An antibody Fv against a Streptomyces Tat pathway signal sequence domain protein

The starting design is an antibody Fv that sits across several strands and loops of its target, a Tat pathway signal sequence domain protein from Streptomyces. All structures here are computer models, and all outcomes are predicted from them rather than measured.

Target: MRKFTRRAAVAAVAATAALGFSAASASATSAVTWTVTPGGAFSADAANPTLSVPNADLFCDSSSAAGTLKTGSGNAGAGLGSINNLTFSGCSLAGISFSVDVSSPLSINAESVDPNNPNRVIGTISGITASISDADGLCTASFAGPGGGNATVTGYFDNSTHQLVVNGGNLQATEADCLGLINAGDSATFNAAYDTDPAQTITAD

Starting design: VH: EVQLVESGGGLVQPGGSLRLSCATSGYTSRDYIIHWVRQAPGKGLEWVASIWFGRGITNYNQRFKGRFTISLDKSKRTAYLQMNSLRAEDTAVYYCASEKSLVLAYWGQGTLVTVSS VL: DIQMTQSPSSLSASVGDRVTITCRASQSLLYKKKYLLHWYQQKPGKAPKVLISYASKLQSGVPSRFSGSGSGTDFTLTISSLQPEDFATYYCQHRNIQEFTFGQGTKVEIK

Backbone model:
């Protein structure tokens, strides 16, 4: 499992002891808190989101998200925001047009500032299950996390572009009947960059 | 509207090489499959190869193994058929075609390849 | 590889006749609840045009005198009342992810 739950919150407690883990993480001492400006209700749009499996790419023309972010300072990273509606348009796989259904609500979680790029906040979107189908019944597939639980996708929020970027995670096909293009157990990688409106800024306290 | 336009056909000597082009336009989807299908004079349709526009996954008719190569230039939305070691029996009209729901719904008008001394 | 055999190779018929063309596959073409078999019409000098998809689904704009039937390995294209514009060659075709196979064609001549 990729480190979707990071404890590389810097400088603390890791040997948390030596440095007292002063910038402290998941819980007590080292829990990083976050400031979101403006926060509140937001929408976000992505062009050309893509889901890749070993034998195929699923392309969509666009995706739209609507949700909320906590506002102001002192906010926990876990559940920093939510996505209450997530839709996909113009989706296809191997010339087969399909529709996408995604679970809601989804949680937006901030974990740490990227030590190599201070404009980026590393985080996740959790609570994900999804399914695809086409009108002719040629292809159906379901996606979830390992063991059929909710999936988590990983990425970062970029303060320089005000984008929520997704490029990793633990999605897997759990059921599939799709001409061998998608098979149960396939790892799936979602790539998308969502432009927030109003533009959001997420910084560590 | 979806359109496919073949080009690059012509006269070539046996043992020679030729590259056909299939320019595609009008797709709203970023993924589609481009096929080459040929028809020798007075004969039936014969599938040659396919390539997926997205990942570039290729499939070939085993009869052409090693002699024909399908490829893609995504920036030009153009597929190519490189034909090597051509023989007289490769004389045919070469069509490009693409799918909608696994059916060859879109066809170009074809380009003639003549292999003759 | 799946082999596709059409019968007859050619036929002549009068306007108004019922025409039946058969396609036999070397193995079942069933995937889930659909047969992955399609019928195409090709007029002289033209690219092929799809008539019937998935054994029996009539394509938009195709006259209702055309129909498809069959299951497993045996499939039929029927023209219920042949018209002068139906002079053409007809192909069955199988498709899965890795294979494309056309039948050898049936030429229909009207007289």
């Amino acid at each position: 499992m990729r480190k979707f739950t990071r404890r590389a919150a810097v400088a603390a407690v890791a040997a948390t002891a030596a440095l007292g883990f002063s910038a402290a993480s998941a819980s007590a001492t080292s829990a990083v808190t976050w400031t979101v400006t403006p926060g509140g209700a937001f929408s976000a749009d992505a062009a050309n989101p893509t889901l890749s499996v070993p034998n195929a790419d699923l392309f969509c023309d666009s995706s739209s998200a609507a949700g909320t972010l906590k506002t102001g300072s002192g906010n926990a990273g876990a559940g920093l925001g939510s996505i209450n509606n997530l839709t996909f348009s113009g989706c296809s796989l191997a010339g087969i047009s399909f529709s996408v259904d995604v679970s809601s609500p989804l949680s937006i979680n901030a974990e740490s500032v990227d030590p190599n790029n201070p404009n980026r906040v590393i985080g996740t979107i959790s609570g994900i299950t999804a399914s695809i189908s086409d009108a002719d019944g040629l292809c159906t597939a379901s996606f979830a996390g390992p063991g059929g639980g909710n999936a988590t996708v990983t990425g970062y929020f970029d303060n320089s572009t005000h984008q929520l970027v997704v490029n990793g995670g633990n999605l897997q096909a759990t059921e599939a009947d799709c001409l061998g293009l998608i098979n149960a157990g396939d790892s799936a990688t979602f790539n998308a960059a969502y432009d927030t409106d109003p533009a959001q800024t997420i910084t560590a306290d | 509207e979806v359109q496919l336009v073949e080009s690059g056909g012509g006269l070539v000597q046996p043992g020679g090489s030729l590259r056909l082009s299939c320019a595609t336009s009008g797709y709203t989807s970023r993924d589609y499959i481009i096929h080459w299908v040929r028809q020798a004079p007075g004969k039936g349709l014969e599938w040659v190869a396919s390539i997926w526009f997205g990942r570039g996954i290729t499939n070939y008719n085993q009869r052409f193994k090693g002699r024909f190569t399908i490829s893609l230039d995504k920036s030009k939305r153009t597929a190519y058929l490189q034909m090597n070691s051509l023989r007289a029996e490769d004389t045919a009209v070469y069509y490009c075609a693409s799918e909608k729901s696994l059916v060859l719904a879109y066809w170009g008008q074809g380009t003639l390849v003549t292999v003759s001394s | 590889d799946i082999q596709m055999t059409q019968s007859p190779s050619s036929l002549s018929a009068s306007v108004g006749d019922r025409v039946t063309i058969t396609c036999r596959a070397s193995q079942s073409l069933l995937y889930k609840k659909k047969y992955l078999l399609h019928w195409y019409q090709q007029k002289p000098g033209k690219a092929p045009k799809v008539l019937i998809s998935y054994a029996s689904k009539l394509q938009s704009g195709v006259p209702s005198r055309f129909s498809g039937s069959g299951s497993g390995t045996d499939f039929t294209l029927t023209i219920s009342s042949l018209q002068p514009e139906d002079f053409a060659t007809y192909y069955c075709q199988h498709r899965n992810i890795q294979e494309f196979t056309f039948g050898q064609g049936t030429k229909v001549e009207i007289k």

Numbering runs sequentially along each chain. Binder residues are marked VH or VL, and unmarked residues are the target's. The first two VH binding loops cover the stretch from Val53 to Phe59 and the loop around Ala94. The third joins VL over a hydrophobic patch containing Leu138 and Leu179, bordered by Asp136 and Asp177.

1. What happens with VH Asp31→Tyr, VH Trp52→Phe, VH Ser101→Ala and VL Tyr31→Phe? The original VH residues contact Phe59, Ala94 and Gly95, respectively, and VL Tyr31 hydrogen-bonds to the backbone of Cys178 and Leu179. Prediction: The variant is far inferior by the score, so the starting design remains the current lead. No reliable binding pose emerges. Removing the VL tyrosine's hydroxyl may contribute, but no single substitution can be blamed.

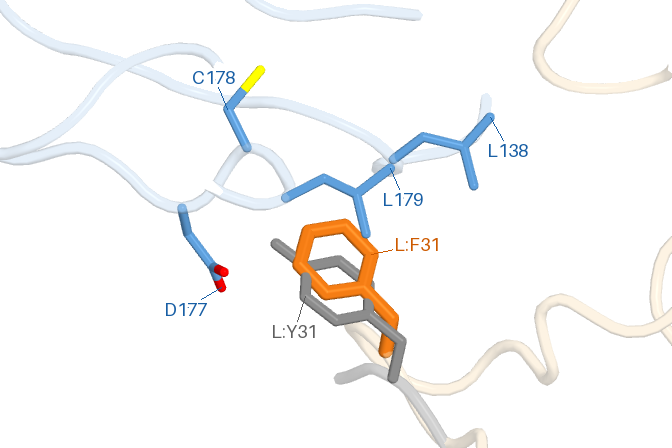
VL Tyr31→Phe near Cys178 and Leu179, with the old side chain gray, the new one orange and target residues blue. These views use one predicted model apiece and draw its polar contacts as dashes; the text follows the consensus of the predictions, so the two can differ.

2. How do VH Arg30→Ile, VH Tyr32→Gln, VH Lys100→Leu and VH Leu102→Met fare? The arginine rests against Asn48 and Phe59, and VH Leu102 against Ile96, Leu138 and Leu179, while the other two hardly engage. Prediction: The set is predicted to be neutral and is not kept. Isoleucine retains Phe59, and methionine retains Ile96 and Leu179. New hydrogen bonds from VH Asp31 may offset the lost contacts.

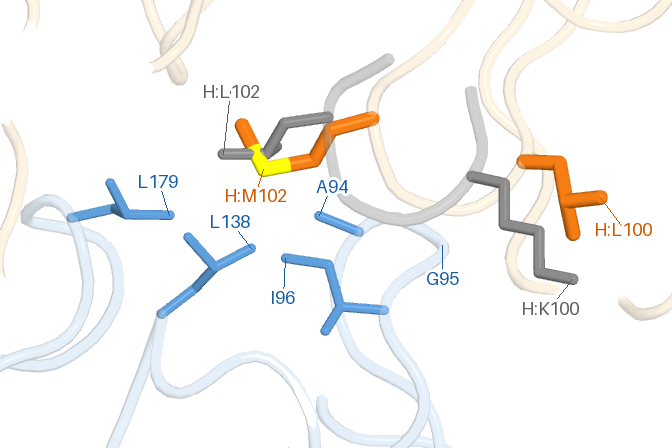
VH Leu102→Met and VH Lys100→Leu with Gly95, Ile96, Leu138 and Leu179.

3. What about VH Arg55→Lys with VL Lys32→Ser? The arginine forms a salt bridge with Asp57 and hydrogen-bonds to the backbone of Val53, Pro54 and Ala56. VL Lys32 lies against Asp177. Prediction: Predicted affinity falls, and the current lead stands. Serine hydrogen-bonds to Asp177, but VH Lys55 loses the Ala56 bond and the salt bridge, a likely cost.

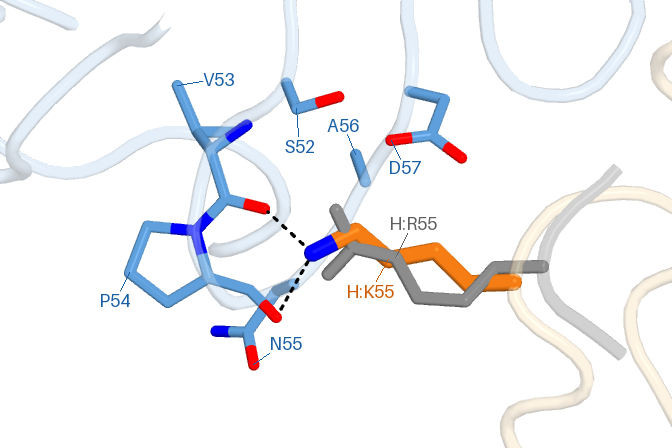
VH Arg55→Lys beside Val53, Pro54, Ala56 and Asp57.

4. What if VH Arg55→Lys comes with VH Gly54→Ser, VH Ser101→His and VL Lys32→Arg? The glycine only grazes Asp57 and Phe59, and VH Ser101 shares a backbone hydrogen bond with Gly95. Prediction: The combination is predicted to be beneficial and becomes the current lead. This time VH Lys55 keeps the salt bridge to Asp57, which also hydrogen-bonds to VH Ser54. VL Arg32 pairs with Asp177 and bonds to Thr140 and the Gly137 backbone, as its broad, charged tip allows. Engaging both aspartates plausibly explains the gain.

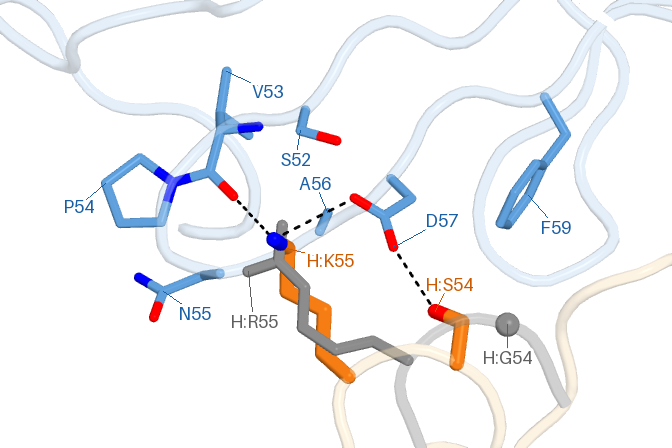
VH Arg55→Lys and VH Gly54→Ser with Val53, Asp57 and Phe59.

5. What follows from VH Ser29→Gln, VH Asp31→Glu, VL Tyr31→Leu and VL Leu36→Met? VH Asp31 touches Phe59, and VL Tyr31 hydrogen-bonds to Asp177 and the adjoining backbone. The others only skim the target. Prediction: This variant is inferior by the score and is dropped. VL Leu31 still touches Leu179, but its side chain cannot hydrogen-bond, and VH Glu31 brings negative charge close to Asp57. Either could hurt.

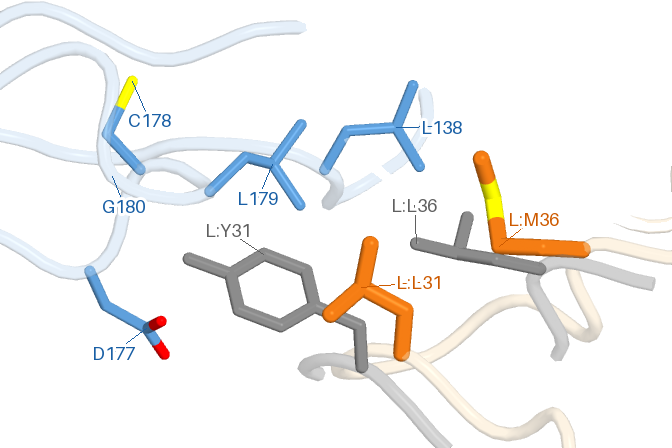
VL Tyr31→Leu and VL Leu36→Met with Leu138, Asp177 and Leu179.

6. What is the effect of VH Lys55→Asn and VL Arg32→Gln? These residues form salt bridges with Asp57 and Asp177, respectively. Prediction: The pair is predicted to be deleterious and is not adopted. Glutamine still hydrogen-bonds to Asp177, but the short asparagine scarcely reaches the target. Losing the charge pairing is the probable cause.

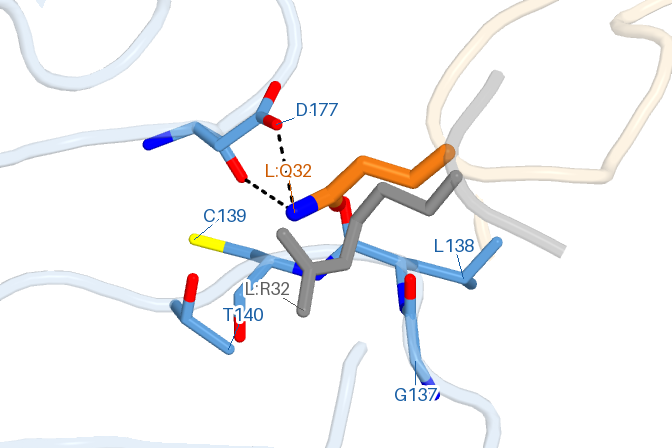
VL Arg32→Gln beside Gly137, Thr140 and Asp177.

7. How does the design respond to VH Trp52→Leu and VL Lys57→Arg? The tryptophan sits against Ala94 and Leu181, while the lysine has no consistent contact in the current lead. Prediction: Predicted affinity rises, and both substitutions carry forward. Leucine fits against Ala56 and Ala94, and arginine forms a salt bridge with Asp136. The altered fit, the charge pair or both may be responsible.

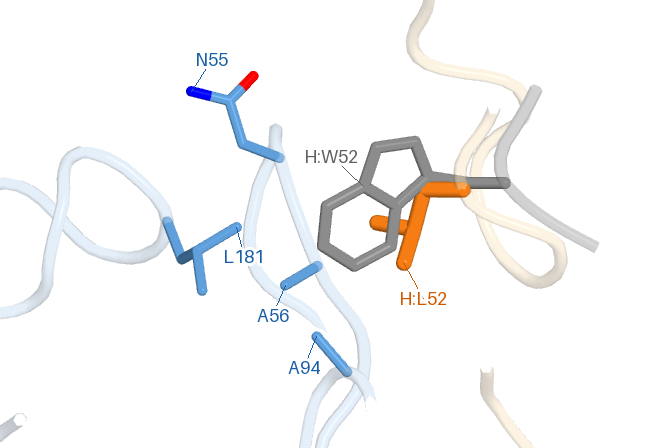
VH Trp52→Leu among Ala56, Ala94 and Leu181.

8. What do VH Arg30→Lys and VL Ile97→Val do? The arginine contacts Asn48 and Phe59 and pairs with Asp61, and the isoleucine touches Leu179. Prediction: Predicted affinity holds about level, leaving the current lead in place. Lysine still reaches Asn48 and Phe59, and valine still meets Leu179. The lost Asp61 salt bridge appears dispensable.

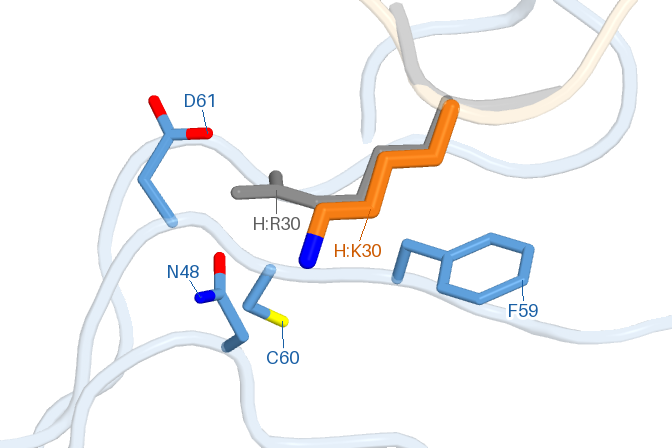
VH Arg30→Lys with Asn48, Phe59 and Asp61.

9. What comes of VH Arg30→Asn, VH Asp31→Glu, VH Lys55→His and VH Ile57→Met? The first two residues lean on Phe59, the lysine pairs with Asp57, and the isoleucine touches Asn55. Prediction: Predicted affinity falls sharply, and the variant is discarded. Methionine keeps Asn55, but asparagine disengages, glutamate sits near the like-charged Asp57, and histidine offers hydrogen bonds without a salt bridge. A poorer charge match around Asp57 probably contributes.

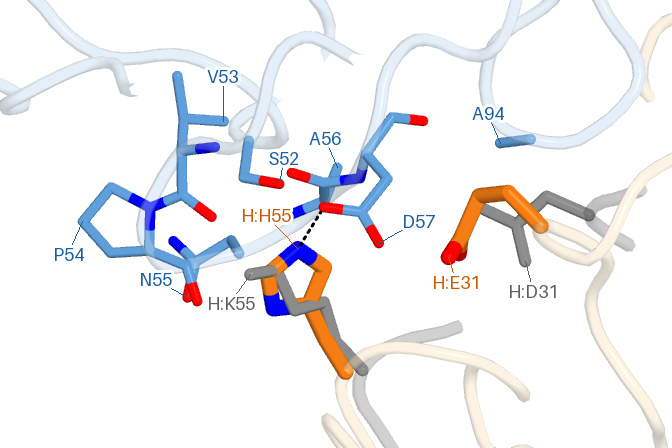
VH Lys55→His and VH Asp31→Glu with Val53, Asp57 and Ala94.

10. How about VH Arg30→Lys, VH Leu52→Met, VH His101→Ser and VL Arg32→Asn? Their present partners include Asn48, Ala94, Gly95 and Asp177, respectively. Prediction: The variant is about equal by the score, so the current lead stays. Methionine and serine make only light contact. VL Asn32 hydrogen-bonds to Asp177 and the Leu138 backbone, suggesting that a salt bridge is not essential there.

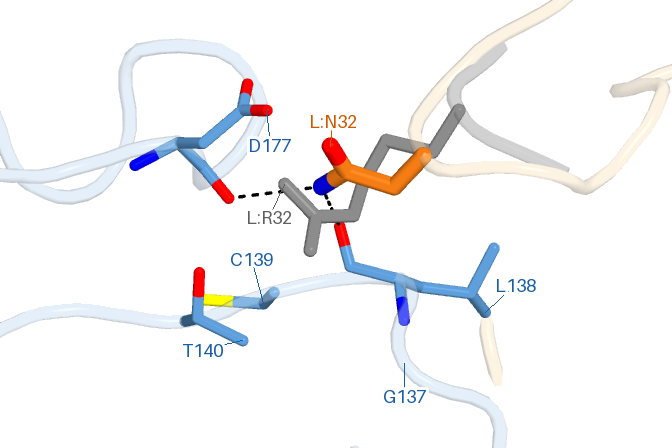
VL Arg32→Asn beside Leu138, Thr140 and Asp177.

11. What changes with VH Asp31→Ser and VH Lys55→Tyr? The aspartate touches Phe59, and the lysine bonds to Asp57 and the Val53 backbone. Prediction: These substitutions are predicted to be deleterious and are left behind. Serine gains hydrogen bonds to the backbone of Ala94 and Gly95, but tyrosine merely lies along Pro54 to Asp57. Losing lysine's polar interactions seems to outweigh the gains.

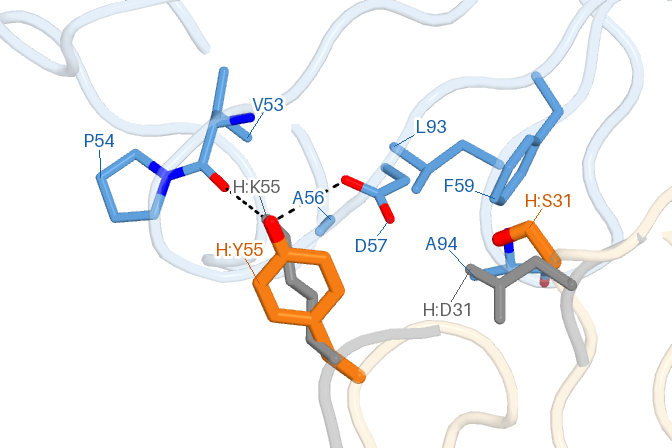
VH Lys55→Tyr and VH Asp31→Ser with Asp57, Phe59 and Ala94.

12. What results from VH Glu99→Asp and VH Lys100→Glu? The first residue has no lasting target contact, and the second just brushes Gly95. Prediction: The variant is superior by the score and becomes the current lead. Neither position gains a partner, so the contacts do not explain the improvement.

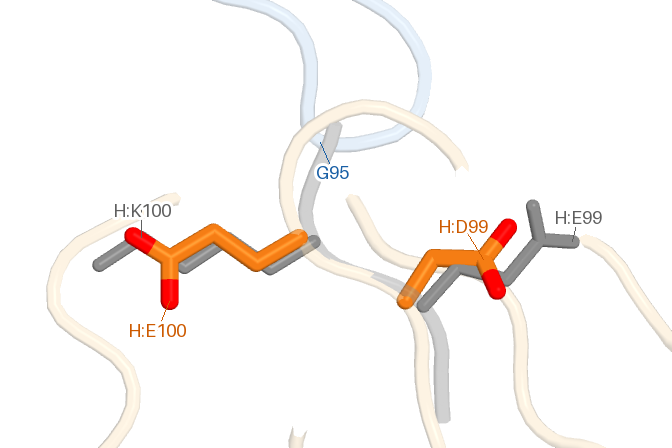
VH Lys100→Glu and VH Glu99→Asp with Gly95.

13. Where do VH Ser54→His and VH His101→Tyr take the design? The serine rests on Asp57 and Phe59, and VH His101 bonds to Gly95, backbone to backbone. Prediction: The pair is predicted to be neutral and is not retained. VH His54 keeps only Phe59. Tyrosine preserves the Gly95 bond and spreads over Ile96, Ser97, Asp136 and Leu138, so broader contact need not mean higher predicted affinity.

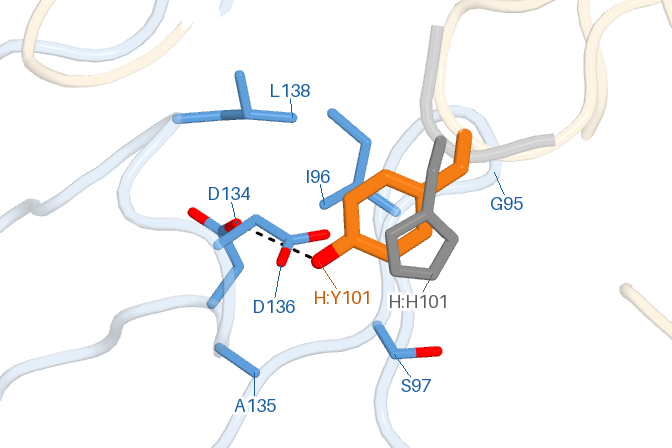
VH His101→Tyr with Gly95, Ile96, Ser97, Asp136 and Leu138.

14. How do VH Leu102→Lys and VL Tyr54→Ser perform? Both existing residues press against Leu138, and the leucine also meets Ile96. Prediction: The pair is predicted to be strongly deleterious, and the current lead is unchanged. Lysine forms salt bridges with Asp134 and Asp136, but serine loses Leu138, and both VH His101 and VL Tyr31 lose existing bonds to the target backbone. The new charge pairs apparently cannot repay disruption around the hydrophobic patch.

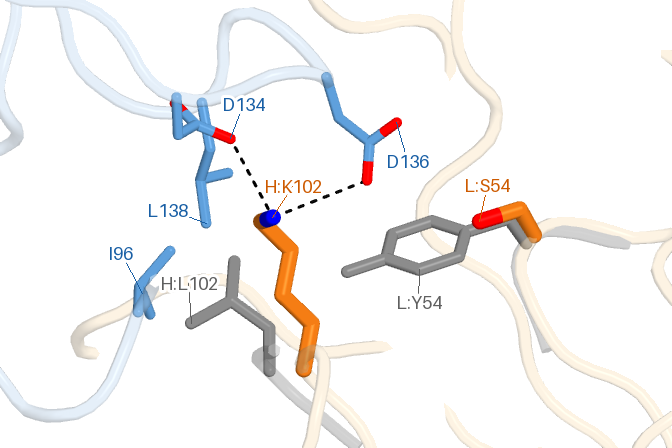
VH Leu102→Lys and VL Tyr54→Ser with Ile96, Asp134, Asp136 and Leu138, the old binder overlaid on the new pose.

The best design is variant 12, which also carries the substitutions of variants 4 and 7. It is far superior to the start by the score, and its interface is modelled with confidence.

Final design: VH: EVQLVESGGGLVQPGGSLRLSCATSGYTSRDYIIHWVRQAPGKGLEWVASILFSKGITNYNQRFKGRFTISLDKSKRTAYLQMNSLRAEDTAVYYCASDEHLVLAYWGQGTLVTVSS VL: DIQMTQSPSSLSASVGDRVTITCRASQSLLYRKKYLLHWYQQKPGKAPKVLISYASRLQSGVPSRFSGSGSGTDFTLTISSLQPEDFATYYCQHRNIQEFTFGQGTKVEIK

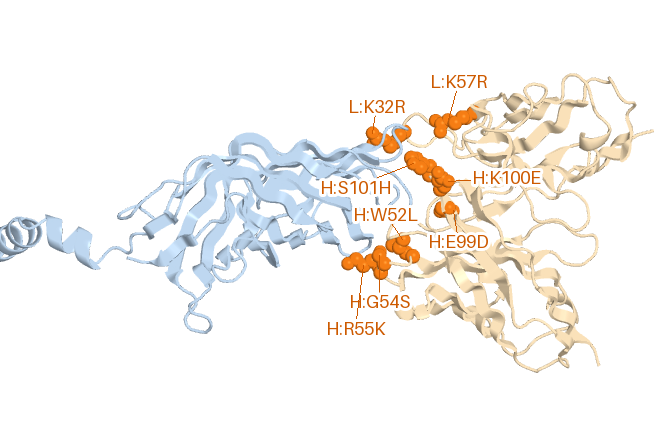
The final complex, with the target pale blue, the binder pale orange and side chains that differ from the start as orange spheres.

The predictions favor hydrophobic contacts bordered by positive charges that meet the target's aspartates. The clearest pattern is at VH position 55, where every substitution that gives up the Asp57 salt bridge belongs to an inferior variant. VL Arg32 and VL Arg57 suit Asp177 and Asp136, though asparagine appears tolerable at the former. The models also favor VH Leu52 against Ala94, VH Leu102 and VL Tyr54 over Leu138, and VL Tyr31 hydrogen-bonding to the backbone around Leu179. VH Asp99 and VH Glu100 are favored together, for unclear reasons.

Because substitutions always come in groups, these assignments are inferences. With that caution, the predictions argue against an uncharged VH position 55, glutamate at VH position 31, removing the VL Tyr31 hydroxyl, and trading the hydrophobic cover on Leu138 for charged or small polar side chains.